The target was the ParB N-terminal domain-containing protein from Pseudomonas.

Target sequence: MAFDWASLSPADLRDEASMFRHDNDDGSDCYFDAEAADWQLQVIDPNTVDAFSDVEGAKDWLRDELSSLRASGLENRAAGYEQMIQDGIEDPVIIGASERRLALWDGWHRTAIAMVRGEQLLAIVGTKVAASPAPKTGAEEVPFLSTASGDTARPA

Starting minibinder sequence: STLEAMIKRQVKIVKDVIQEPNVDPEAKKQLEEKKDILENTPVTSEEFKEIRKQMHELMKPYYRH

All structures and binding outcomes here were computed predictions, and none was measured experimentally.

## Mutant 1: positions 19 and 60

Swapping binder glutamine 19 to glutamate and lysine 60 to phenylalanine decreased predicted affinity relative to the starting design. In helix 1, Gln19 had only grazed target Asn76, while Lys60 in helix 3 had formed a salt bridge with target Asp23. Phenylalanine cannot supply that charge, a possible cause, but the mutant could not be placed reliably on the target. The start remained the incumbent.

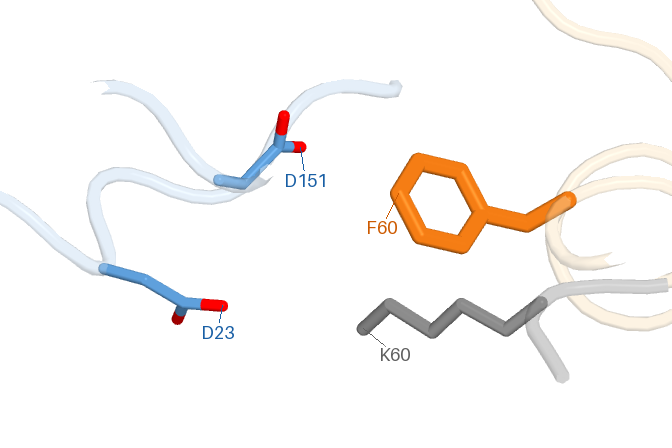
Lysine 60 to phenylalanine near target Asp23, with the old side chain gray, the new one orange and target residues blue. Each close-up shows one of several predicted models, with close polar atoms joined by dashes; the text follows the consensus of the predictions, so the two can differ.

## Mutant 2: positions 9 and 60

With arginine 9 changed to serine and lysine 60 to arginine, the mutant ranked far lower. From helix 1, Arg9 had lain against target Phe3 and Trp5 and formed salt bridges with Glu16 and Asp91. Serine has neither the reach nor the charge for this. No dependable binding mode emerged, so whether Arg60 could stand in for lysine was unclear.

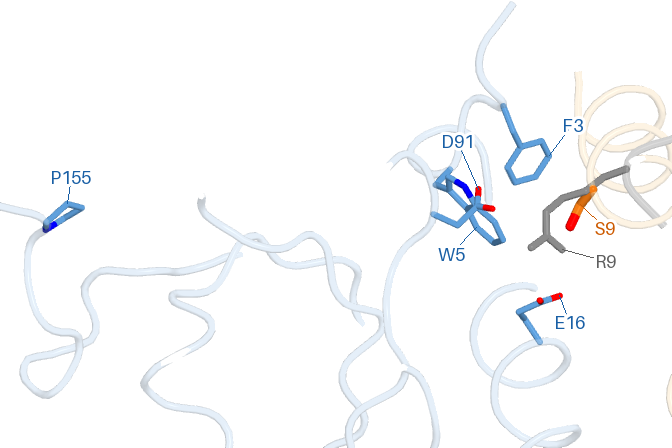
Arginine 9 to serine, with target Phe3, Trp5, Glu16 and Asp91.

## Mutant 3: positions 5 and 19

Predicted affinity decreased when alanine 5 went to isoleucine and glutamine 19 to aspartate. Ala5, in helix 1, had rested against target Phe3, where a branched side chain might be crowded. Another acid at position 19 was also suspect, but the modelled complex was too uncertain to test either idea.

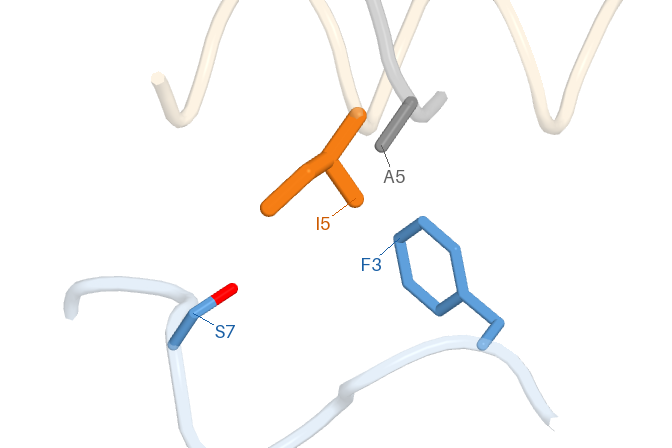
Alanine 5 to isoleucine, near target Phe3 and Ser7.

## Mutant 4: positions 18 and 53

Changing isoleucine 18 to leucine and lysine 53 to phenylalanine increased predicted affinity, and this mutant became the incumbent. Position 18, in helix 1, had no consistent target contact with either residue. Lys53 in helix 3 had none either, but Phe53 settled against target Met19. Aromatic rings pair well with methionine, making this the likelier source of the gain, which came even though binder His56 lost its hydrogen bond to target Asp23.

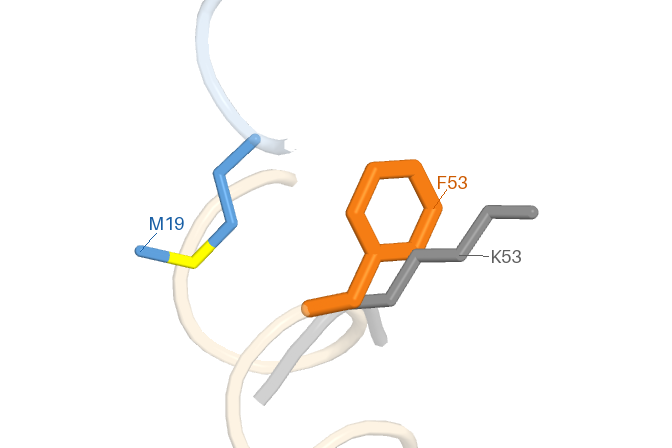
Lysine 53 to phenylalanine, beside target Met19.

## Mutant 5: positions 63 and 64

Tyrosine 63 to serine and arginine 64 to leucine brought a large increase in predicted affinity, and both were carried forward. In the binder's C-terminal loop, the old residues had only skimmed target Arg77 and Tyr81. Now the Ser63 backbone hydrogen-bonded to Arg77, and Leu64 nestled against Arg77, Gly80 and Tyr81. Glycine leaves room on a helix surface, which leucine plausibly filled while removing a positive charge near Arg77.

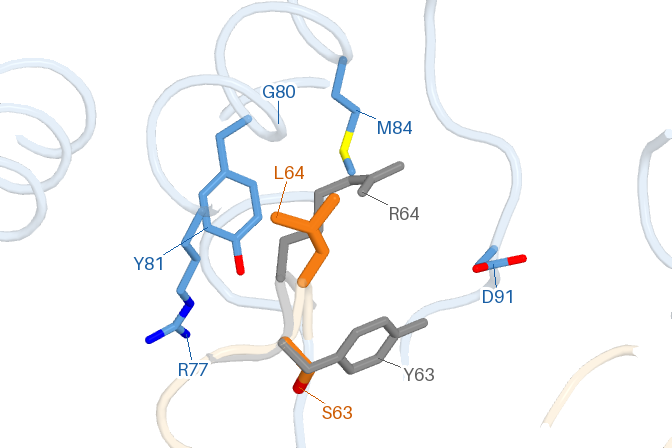
Tyrosine 63 to serine and arginine 64 to leucine, with target Arg77, Gly80, Tyr81 and Met84.

## Mutant 6: positions 64 and 65

A mutant carrying leucine 64 to lysine and histidine 65 to lysine ranked far below the incumbent. Lys64 made only glancing contact where leucine had fitted closely. The terminal His65 had hydrogen-bonded to target Arg77 and Asp106. Lys65 formed salt bridges with target Asp23 and Asp106 instead, and kept the backbone bonds to Tyr81 and Arg110. The new charge pairs apparently could not offset the loosened loop, where binder Pro61 also lost its backbone bond to target Arg77.

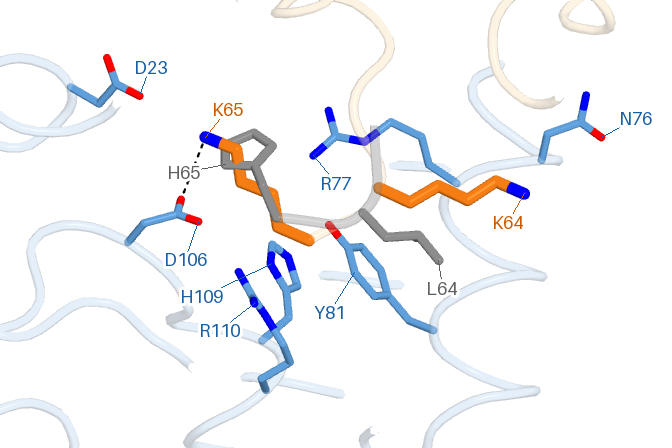
Leucine 64 and histidine 65 to lysine, with target Asp23, Arg77, Tyr81, Asp106 and Arg110.

## Mutant 7: positions 56 and 65

Predicted affinity decreased sharply with histidine 56 to methionine and histidine 65 to threonine. His56, in helix 3, had touched target Met19 and Phe20 and hydrogen-bonded to the Met19 backbone; methionine kept only the Phe20 contact. Thr65 made new hydrogen bonds to target Tyr81, His109 and Arg110 but gave up Arg77 and Asp106. Histidine's combination of a flat ring and polar nitrogens may have mattered at either site.

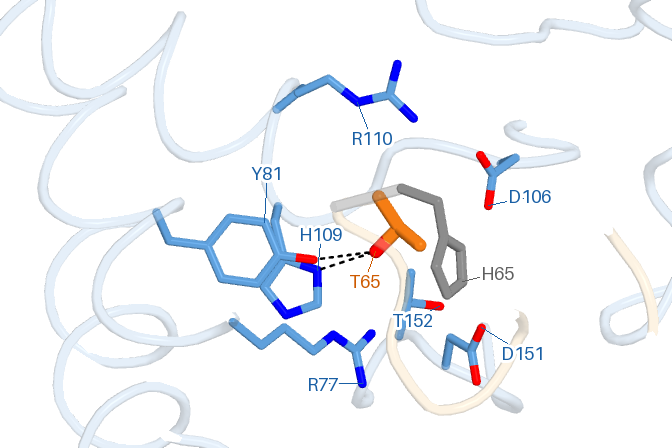
Histidine 65 to threonine, with target Arg77, Tyr81, Asp106, His109 and Arg110.

## Mutant 8: positions 9 and 64

Arginine 9 to methionine, together with leucine 64 to arginine, ranked much lower. Met9 still lay against target Phe3 and Trp5 but, being neutral, lost the salt bridges to Glu16 and Asp91. Arg64 found no stable partner, and neighboring His65 lost hydrogen bonds to target Tyr81 and Asp106. Either end of the binder could have accounted for the drop.

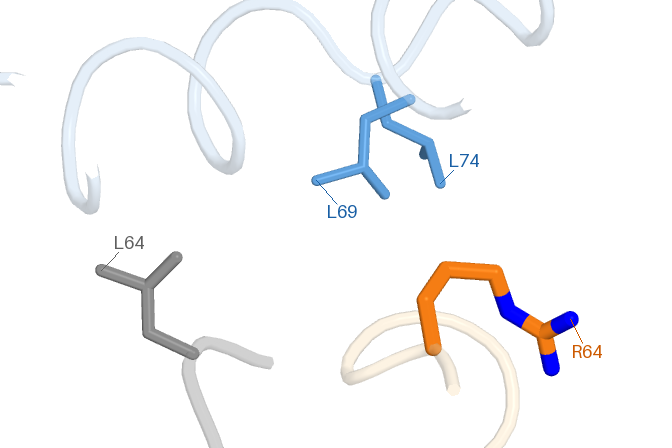
Leucine 64 to arginine near target Leu69 and Leu74, with the old binder overlaid on the new pose.

## Mutant 9: positions 5 and 57

Predicted affinity was essentially unchanged by alanine 5 to glycine and glutamate 57 to aspartate, so the incumbent stayed. Position 5 brushed target Phe3 before and after. In helix 3, the shorter Asp57 lost a faint contact with target Met19. Both positions seemed peripheral.

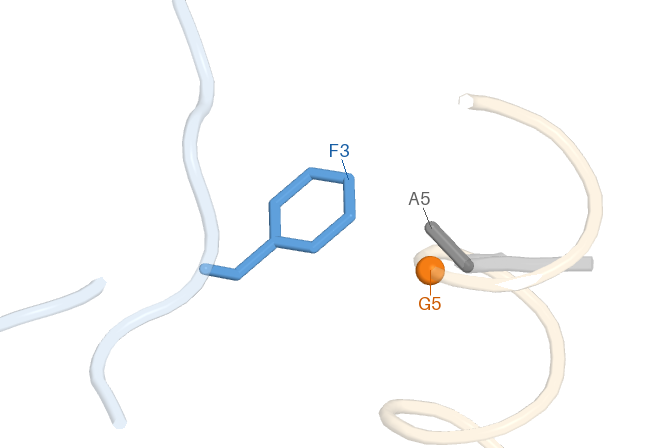
Alanine 5 to glycine, beside target Phe3.

## Mutant 10: positions 19 and 22

Swapping both glutamine 19 and asparagine 22 to lysine gave a mutant that ranked higher and took over as the incumbent. Position 19 kept its backbone hydrogen bond to target Asn76. In the loop after helix 1, Lys22 leaned against target Gly73, replacing asparagine's hydrogen bond to that residue's backbone. Binder Leu64 also reached target Met84. Extra positive charge may have suited this generally acidic target, but no new salt bridge appeared, and the contacts explained the gain only in part.

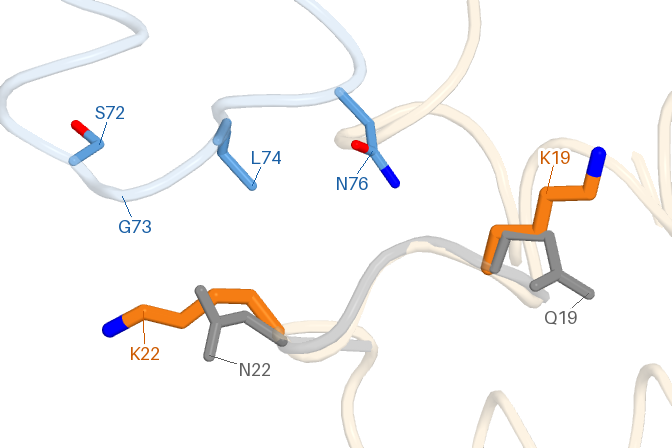
Glutamine 19 and asparagine 22 to lysine, with target Gly73, Leu74 and Asn76.

## Mutant 11: positions 62 and 64

Tyrosine 62 to phenylalanine plus leucine 64 to arginine caused a steep decrease in predicted affinity. Loop residue 62 traded its contact with target Leu74 for a backbone hydrogen bond to Arg77. Arg64 left the site that leucine had occupied and hydrogen-bonded to target Asn24, while binder Phe53 came off target Met19. Losing the leucine anchor probably unsettled the wider interface.

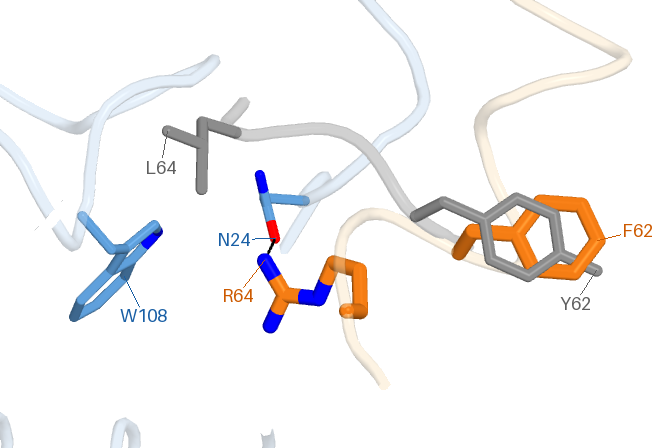
Leucine 64 to arginine and tyrosine 62 to phenylalanine near target Asn24 and Trp108, with the old binder overlaid on the new pose.

## Mutant 12: positions 52 and 62

The mutant with arginine 52 to glutamine and tyrosine 62 to phenylalanine ranked lower. In helix 3, Gln52 still touched target Met19 but could not reproduce arginine's salt bridge to Glu16. Phe62 preserved the contact with target Leu74, so the missing charge was the more likely cause.

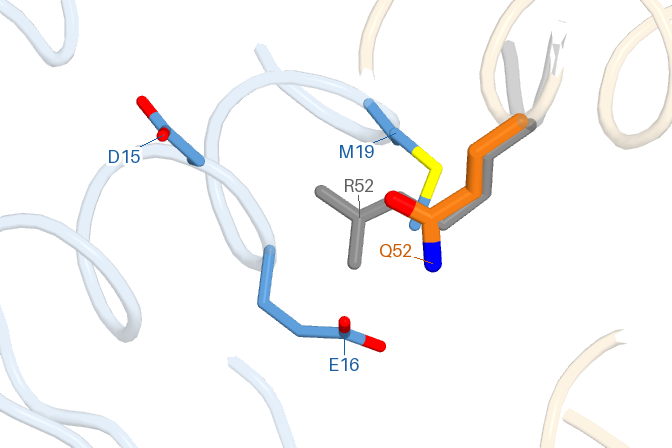
Arginine 52 to glutamine, with target Asp15, Glu16 and Met19.

## Mutant 13: positions 51 and 63

Isoleucine 51 to leucine and serine 63 to alanine decreased predicted affinity. Position 51, in helix 3, never engaged the target consistently, and Ala63 retained the backbone hydrogen bond to target Arg77. Binder Lys49 even lost an unfavorable closeness to target Arg14. The contacts did not explain this result.

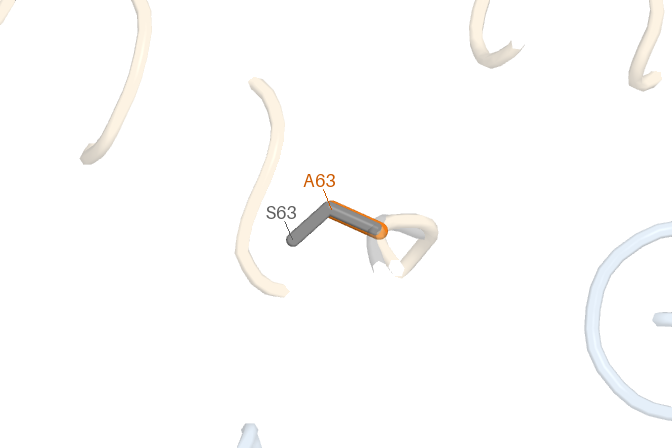
Serine 63 to alanine, with no target residue near enough to draw.

## Mutant 14: positions 20 and 49

When glutamate 20 and lysine 49 both became arginine, the design ranked far lower. Loop residue Glu20 had rested on target Leu74 and hydrogen-bonded to the Asn76 backbone. Arg20 merely grazed Asn76, and binder Lys19 and Lys22 lost their contacts too. Arg49, in helix 3, maintained the salt bridge with target Asp15, which pointed to position 20 as the probable problem.

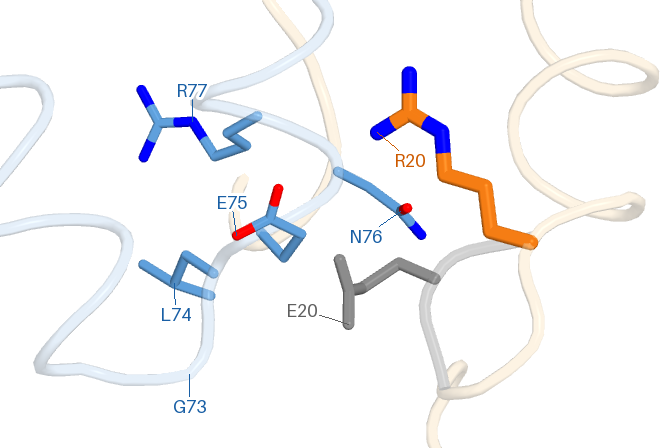
Glutamate 20 to arginine, with target Gly73, Leu74, Asn76 and Arg77.

## Mutant 15: positions 5 and 64

A large decrease in predicted affinity followed alanine 5 to serine and leucine 64 to aspartate. Ser5 stayed at the fringe of target Phe3. Asp64 held on to target Tyr81 but lost Arg77, Gly80 and Met84, and binder Lys19 and Lys22 again disengaged. Even with Arg77 nearby, this site seemed to need nonpolar bulk more than negative charge.

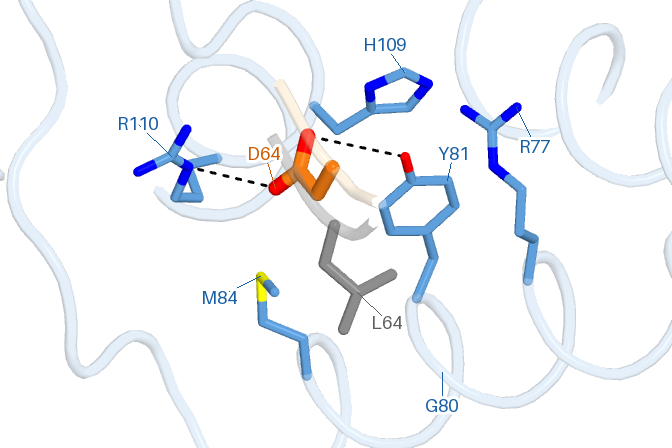
Leucine 64 to aspartate, with target Arg77, Gly80, Tyr81 and Met84.

## Mutant 16: positions 60 and 62

Combining lysine 60 to arginine with tyrosine 62 to threonine put the mutant far below the incumbent. Arg60 lost the salt bridge to target Asp23 and sat near the like-charged Arg21, so conserving charge did not conserve the contact. Thr62, lacking a ring, hardly reached target Leu74. Binder Phe53 and Pro61 also lost their hold on the target.

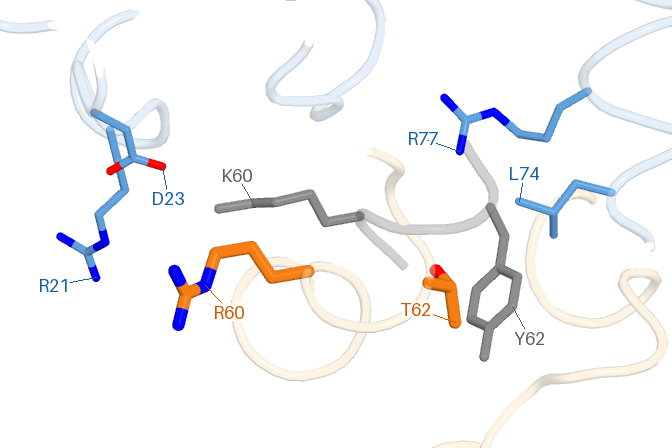
Lysine 60 to arginine and tyrosine 62 to threonine, with target Arg21, Asp23, Leu74 and Arg77.

## Mutant 17: positions 6 and 64

With methionine 6 to leucine and leucine 64 to phenylalanine, predicted affinity decreased greatly. In helix 1, Leu6 kept target Phe3 and Leu8 and added Trp5, but binder Arg9 lost its salt bridge to target Glu16. Phe64 covered target Arg77, Gly80 and Tyr81 while missing Met84, and binder His65 lost its backbone bond to target Tyr81. Both swaps stayed hydrophobic, suggesting that shape mattered at one or both sites.

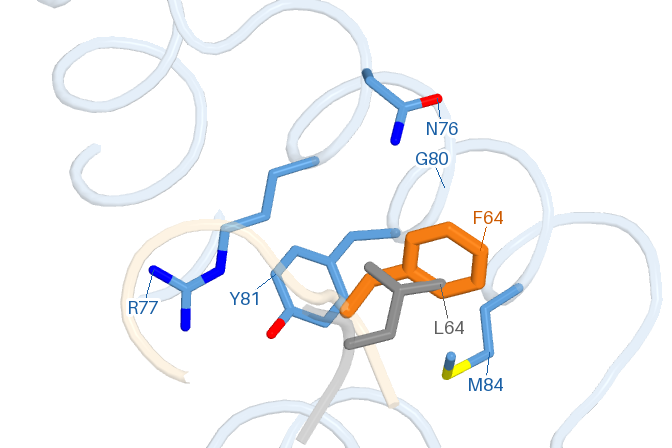
Leucine 64 to phenylalanine, with target Arg77, Gly80, Tyr81 and Met84.

## Mutant 18: positions 9 and 20

Arginine 9 to isoleucine and glutamate 20 to glutamine ranked much lower. Ile9 touched target Phe3, Trp5, Leu8 and Glu16 but formed no salt bridges. Gln20 lost target Leu74 and the hydrogen bond to Asn76. The binder shifted, and its Met6, Lys19 and Lys22 lost contacts. Added nonpolar contact apparently did not replace the charged residues.

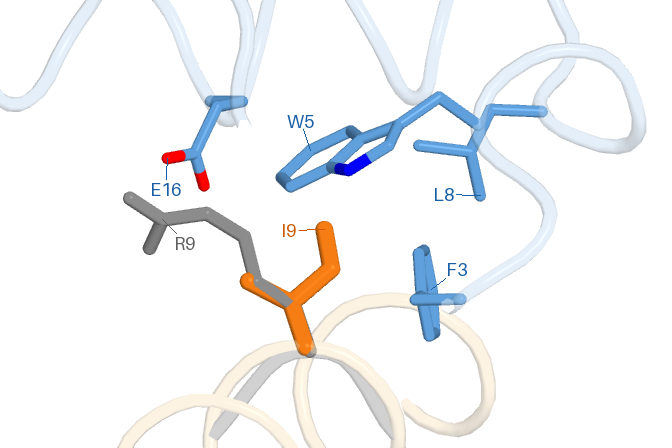
Arginine 9 to isoleucine near target Phe3, Trp5, Leu8 and Glu16, with the old binder overlaid on the new pose.

## The final design

Mutant 10 was the overall best, ranking far above the start with a confidently predicted interface. It carried Leu18, Lys19, Lys22, Phe53, Ser63 and Leu64.

Final sequence: STLEAMIKRQVKIVKDVLKEPKVDPEAKKQLEEKKDILENTPVTSEEFKEIRFQMHELMKPYSLH

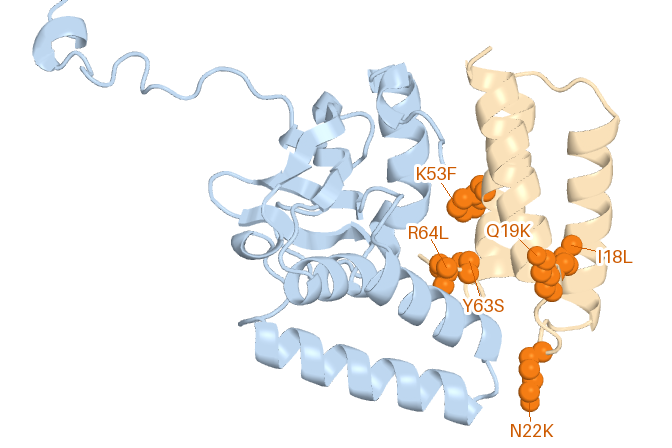
The final complex, with the target pale blue, the binder pale orange and side chains that differ from the start as orange spheres.

## What the target wanted

Because swaps came in pairs, preferences at single positions were inferences. In helix 1, the predictions favored Met6 against target Phe3 and Leu8, and Arg9, which combined contact with target Phe3 and Trp5 with salt bridges to Glu16 and Asp91. Around the following loop, they favored Glu20 at target Leu74 and Asn76, flanked by lysines at 19 and 22.

Along helix 3, they favored positive residues at 49, 52 and 60, facing target Asp15, Glu16 and Asp23, with lysine preferred at 60. Between these, the rings of Phe53 and His56 covered target Met19, with His56 also reaching Phe20.

In the C-terminal loop, they favored an aromatic residue at 62 against target Leu74, Ser63 with its backbone bonded to target Arg77, and His65 beside target Asp106. The clearest preference was for leucine at 64, set among target Arg77, Gly80, Tyr81 and Met84.

The changes to avoid, according to the predictions, were a charge or an aromatic ring at 64, neutral residues at 9, 52 or 60, acids at 19, and replacement of Glu20 or His65.